The binder, a nanobody, covers a patch of an acyl-CoA thioesterase from the Bacteroidota/Chlorobiota group that comprises the N-terminal strand, the ends of two helices and a loop near the C-terminus. All structures here are computed, and every effect reflects a model's assessment of the predicted interface, with nothing measured.

Target: MLKHVSKVRVRYADTDQMKVVYHGRYFEYFEQARGDMLRGLGLPYAEIERQGVLIVVIEAFAKYKKSLTYDDLLEIETTVREAPVAKIRIEYRVFREGDPDPFVEGYTVHSFLNAATGRPTRAPAQLIQLIEEALNVPGQRRA

Starting nanobody: QVQLQESGGGLVQPGGSLRLSCAASGTGGMGDTMGWYRQAPGKERELVASITNALILIYAESVEGRFTISRDNVKNTLYLQMNSLKPEDTAMYYCRDENRESWGQGTQVTVSS

The predicted pose of the binder on its target:
């Protein structure tokens, strides 16, 4: 499987009246983490959009196991298990730095739209190639 | 070119832990993509884990959740933290610089009761 790790510092504004991270905030952390992953693969969202493809969230899920709070340093692990065809599933695990157990787990499912027509389309060929190359022997990867 | 030297292998009981290190020396330090491979007796060499500078990580299914790859570009060192070791993890472990296609000499990991 393909993974990426993003780091995020919990801000005071991320917390709610219970002094923990508001549950809805985790979907924003997921968005940042998958954006960082795509950037790490060499194909950021902006470049995919420039190529005429939109990525749309069609499912989002989070399971809250333990609470996080102001000033925690988060490590957000994204996982992709297979290259996309019409959809991509991305899994997330949120850790507090130094703690081996996840605090939040979840996933998102995305579809691809042609930006000009708004119709469903396949994943960009470059995205498929980058993910397939990353899932294979690392020496096959292109710069 | 780069020279790679693994260390940290040894004999450990099932359920134990080891931390492998791979020191890179030579021009330019470590490549963008670094990997750990292993070869058990009578088997082909297989990828265990790899890591890029952009923190794209690959793990074999057999080691997910038990092994953690990391890199320190200041020290030019690649790491493999191996937890919950099993007898099937017994192998020679090799560091590879994927960009230069360079291998280390290997370090033996033996997991036995």

Numbering runs sequentially along each chain, without an antibody scheme. The binder's CDR2 lies along the target's first strand, with Leu57 and Tyr59 making backbone hydrogen bonds to target Lys3 and Met1. Binder Ala54 and Ile56 rest on target His4 and Gly40, and binder Ile58 on target Leu2 and Ala134. From the framework, Glu64 forms salt bridges with target Lys3 and Arg81, while Leu47 touches target Pro138. Each step modifies the template, meaning the best design so far.

The first step, L57H + Y59I, is expected to hurt. Both binder residues pair with the target strand and lean on its Lys3, and once they are replaced the model cannot place the nanobody reliably. A more polar group at 57 or the loss of the ring at 59 could be responsible.

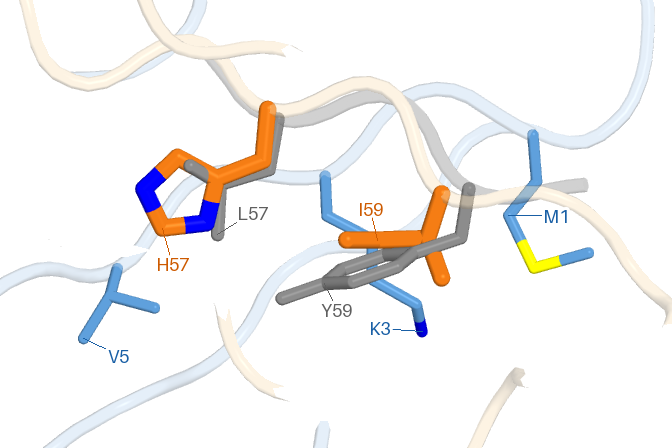
L57H + Y59I beside target Met1, Lys3 and Val5, with old side chains gray, new ones orange and target residues blue. Here and below, any dashes link polar atoms that lie close in one sampled model; some don't hold up in repeat predictions, and the text doesn't count them.

G31S + N99D should make little difference. The pose shifts, but neither binder position, in CDR1 and CDR3 respectively, holds a steady contact before or after. The starting design remains the template.

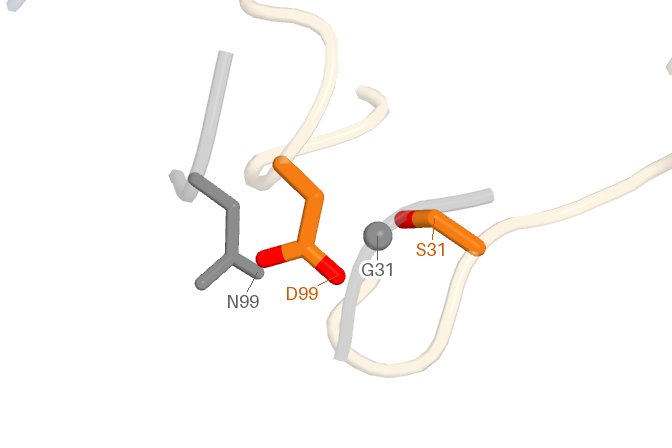
G31S + N99D, with no target residue near enough to draw.

The prediction for N53R is likewise neutral. Although binder position 53 lies in CDR2, neither asparagine nor arginine settles against the target, so the added charge has no evident partner.

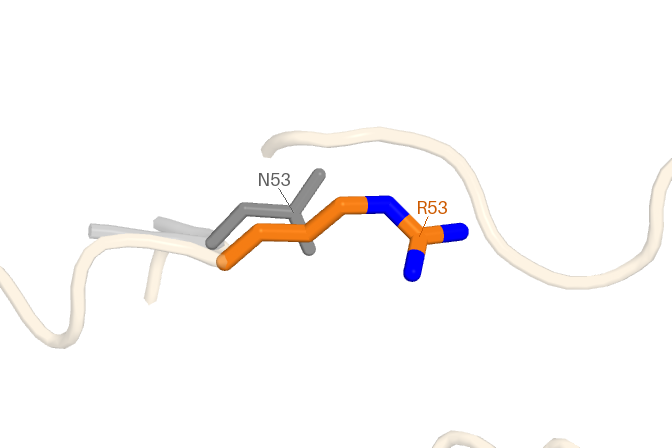
N53R, with no target residue within drawing range.

T52Q + L57N is expected to hurt badly. Binder Thr52 has no stable contact to lose, whereas Leu57 lies against target Lys3, and the variant has no dependable pose. This again suggests that a polar residue suits 57 poorly, though the larger Gln52 may also disturb the loop.

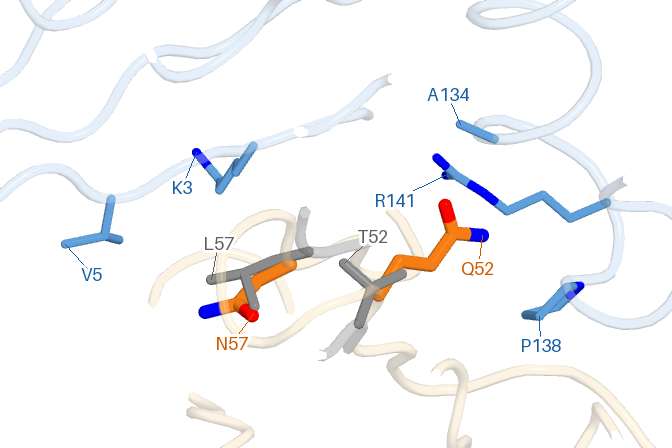
T52Q + L57N laid onto the template's pose, near target Lys3, Val5, Ala134 and Pro138.

With I56V + R96I, no real change is expected. Binder Ile56 touches target His4, Gly40 and Leu41, while the shorter valine reaches only Gly40, so those extra contacts seem dispensable here. Binder position 96 stays off the interface, and neither substitution is kept.

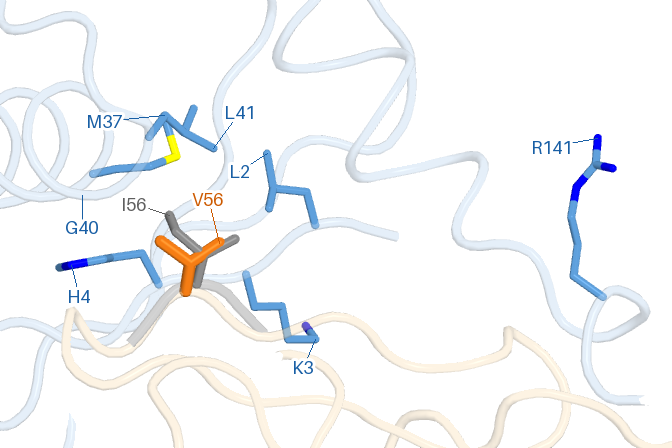
I56V among target His4, Gly40 and Leu41.

A54R + L57M is expected to help greatly and becomes the template. Binder Arg54 stays on target Gly40 and trades alanine's backbone hydrogen bond to His4 for a bond to the backbone of target Arg39. Binder Met57 preserves the pairing with target Lys3 and extends over His4 and Val5, while binder Ile58 gains target Leu135. Arginine suits the exposed carbonyls at a helix end, and flexible methionine can lie along a strand, but their separate contributions are unknown.

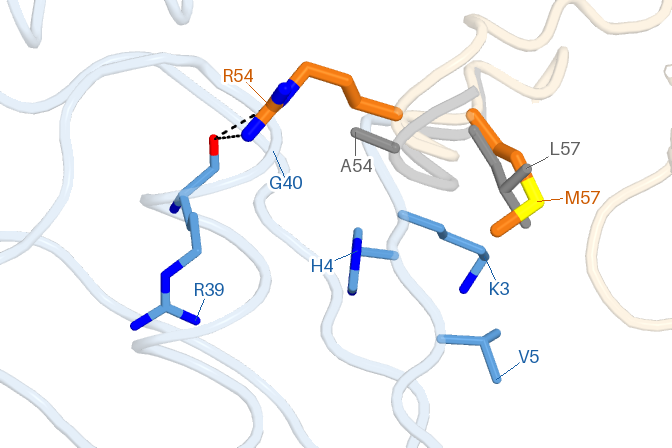
A54R + L57M with target Lys3, His4, Val5, Arg39 and Gly40.

E98P is predicted to leave things much as they are and is not adopted. Binder Glu98 only grazes target Pro138, so little is lost when proline makes no lasting contact.

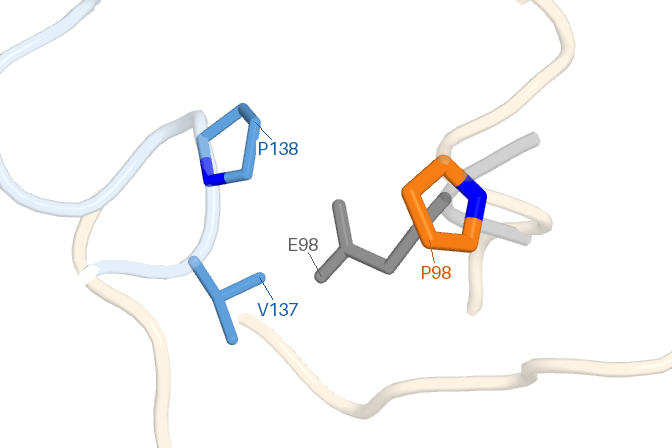
E98P near target Val137 and Pro138.

On its own, S50Y is expected to hurt. Binder Ser50 has no steady partner, whereas tyrosine hydrogen-bonds to the backbone of target Ala134 and lies against Pro138, which binder Leu47 also touches again. These gains do not explain the decline, though the bulky ring may crowd the target's loop.

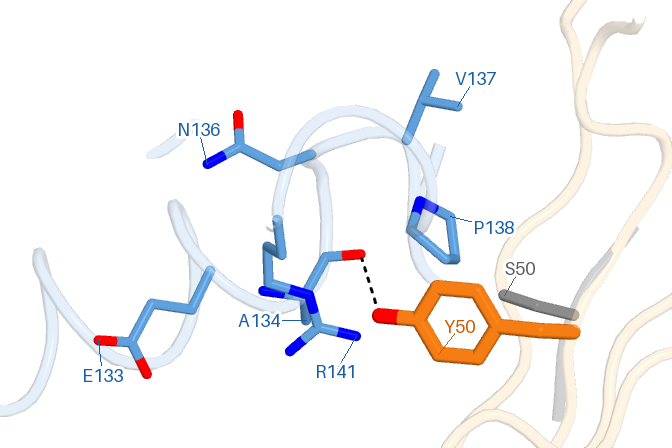
S50Y beside target Ala134, Val137 and Pro138.

L55N + Y59N is also expected to hurt. Binder position 55 merely brushes the target strand either way, and Asn59 retains the backbone bond to target Met1 and the contact with Lys3. The losses lie elsewhere: binder Arg54 gives up its bond to target Arg39, and binder Glu64 loses its packing on target Lys3 and its salt bridge to Arg81. Tyrosine may help hold this arrangement together, although Asn55 could share the blame.

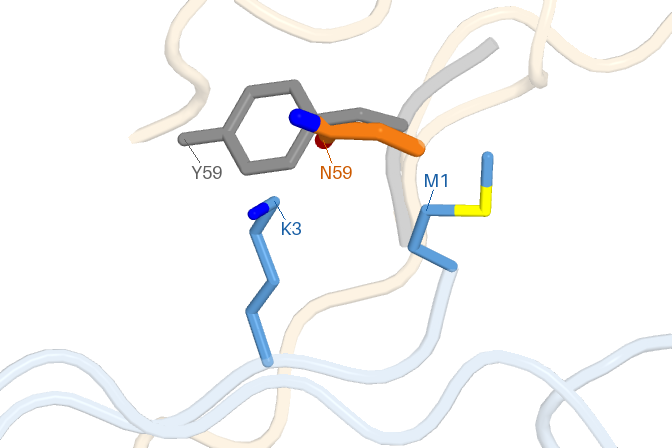
Y59N with target Met1 and Lys3.

For R54G + Y59K, the expectation is that it hurts severely. No trustworthy pose emerges. Glycine removes the binder side chain that reaches target Arg39 and may loosen CDR2, while lysine would put a positive charge beside target Lys3. Either could matter.

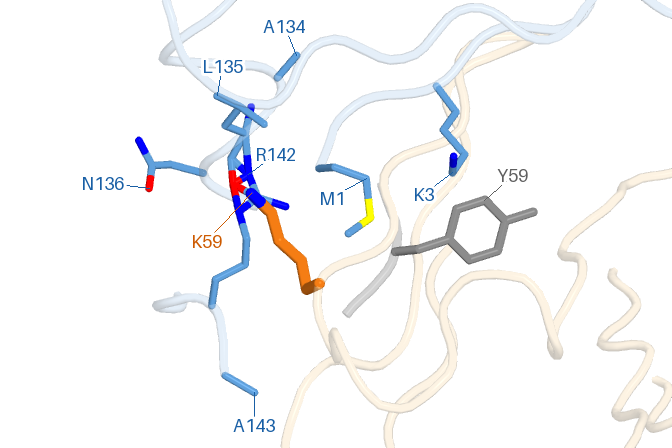
Y59K laid onto the template's pose, with target Met1 and Lys3 among the residues drawn.

S50N + Y59W is expected to hurt as well. Binder Trp59 keeps the backbone bond to target Met1 and rests on both Met1 and Lys3, while Asn50, like serine, finds no partner. The contacts offer no explanation, and the cost could come from either position.

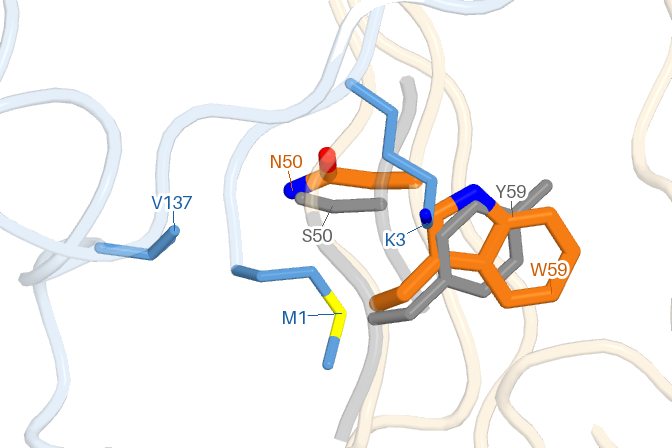
S50N + Y59W near target Met1, Lys3 and Val137.

I58V is expected to help, and it enters the template. Binder Ile58 touches target Leu2, Ala134 and Leu135, whereas valine holds only Ala134 at this step. Fewer contacts cannot by themselves explain a gain, but a smaller nonpolar, strand-favoring residue may fit more easily between the target's strand and helix.

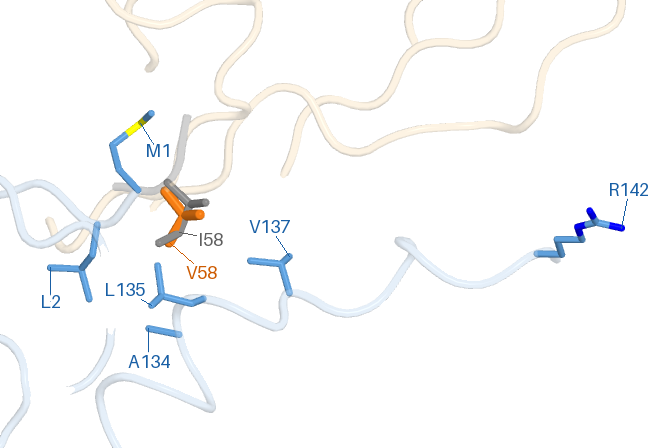
I58V among target Leu2, Ala134 and Leu135.

Next comes L55K + E98Q, which is expected to help and is carried forward. Binder Lys55 skims target Lys3 and His4 just as leucine does, while binder Gln98 turns a glancing contact with target Pro138 into proper packing. A neutral amide may sit more comfortably than a carboxylate against proline, and lysine may suit an exposed position better than leucine. Neither substitution is tested alone.

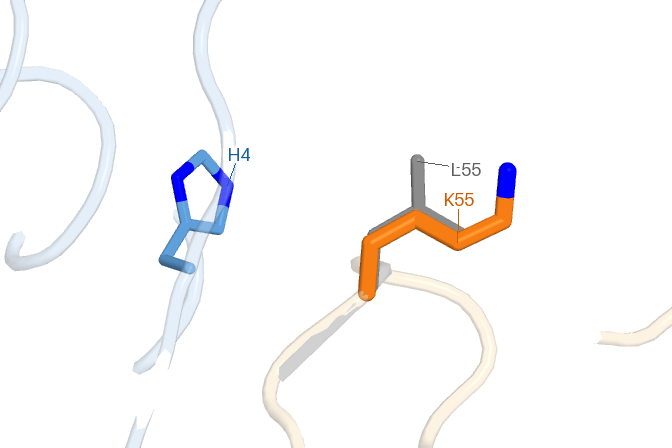
L55K beside target His4.

S50I + Q98Y is expected to hurt a great deal. The model no longer settles on a pose for the template's contacts, including that of binder Gln98 with target Pro138, to be compared against. Both substitutions add bulk near the target's C-terminal loop, so crowding is plausible. All three replacements of binder Ser50 are larger and appear in poorer designs, though only tyrosine is tested singly.

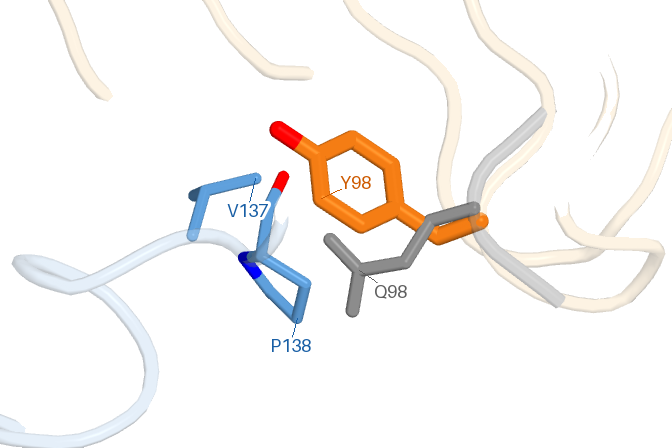
Q98Y laid onto the template's pose, near target Val137 and Pro138.

Restoring two starting residues with R54A + K55L is expected to hurt. Binder Ala54 stays on target Gly40 and recovers its backbone bond to His4, while Leu55 only skims the strand. In this template Arg54 touches Gly40 without the bond to Arg39, so that bond cannot account for the difference. The two long, basic residues are favored as a pair for reasons the contacts leave open.

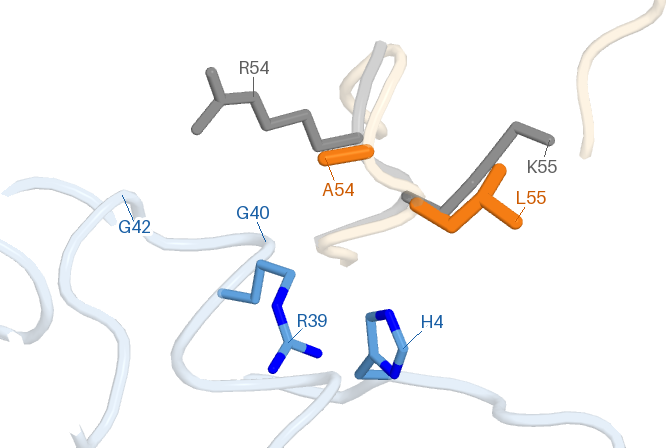
R54A + K55L with target His4, Arg39 and Gly40.

The best design carries A54R + L55K + L57M + I58V + E98Q. Its modelled interface is confident, and it is expected to bind far better than the starting nanobody.

Final nanobody: QVQLQESGGGLVQPGGSLRLSCAASGTGGMGDTMGWYRQAPGKERELVASITNRKIMVYAESVEGRFTISRDNVKNTLYLQMNSLKPEDTAMYYCRDQNRESWGQGTQVTVSS

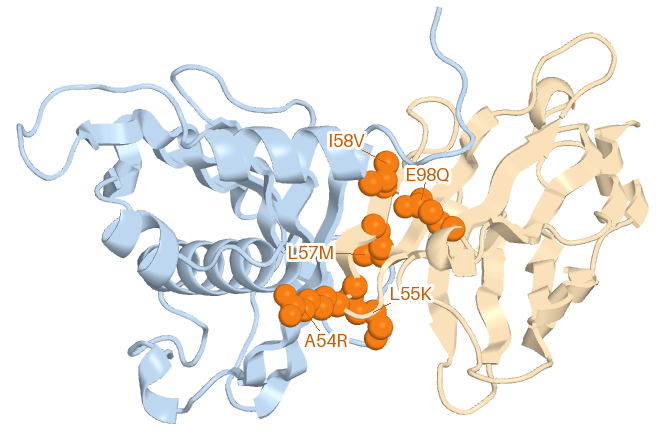
The final complex, with the target pale blue, the binder pale orange and side chains that differ from the start as orange spheres.

The predictions favor a binder whose CDR2 pairs with the target's first strand, through backbone bonds from position 57 to target Lys3 and from 59 to target Met1. They favor methionine at 57, lying over target Lys3 and His4, and tyrosine at 59, with binder Glu64 bridging to target Lys3 and Arg81. Position 58 does best with a compact nonpolar valine, which meets target Ala134 and Leu135 in the final model, and 56 accepts isoleucine or valine against target Gly40. Binder Arg54 over target Gly40, Lys55 at the edge and a neutral Gln98 on target Pro138 complete the preferred set.

The changes to avoid are enlarging binder Ser50, placing histidine or asparagine at 57, and replacing Tyr59 or Arg54, bearing in mind that most of this evidence comes from paired substitutions. Those tried at binder positions 31, 53, 96 and 99 make no steady contact and offer no predicted gain.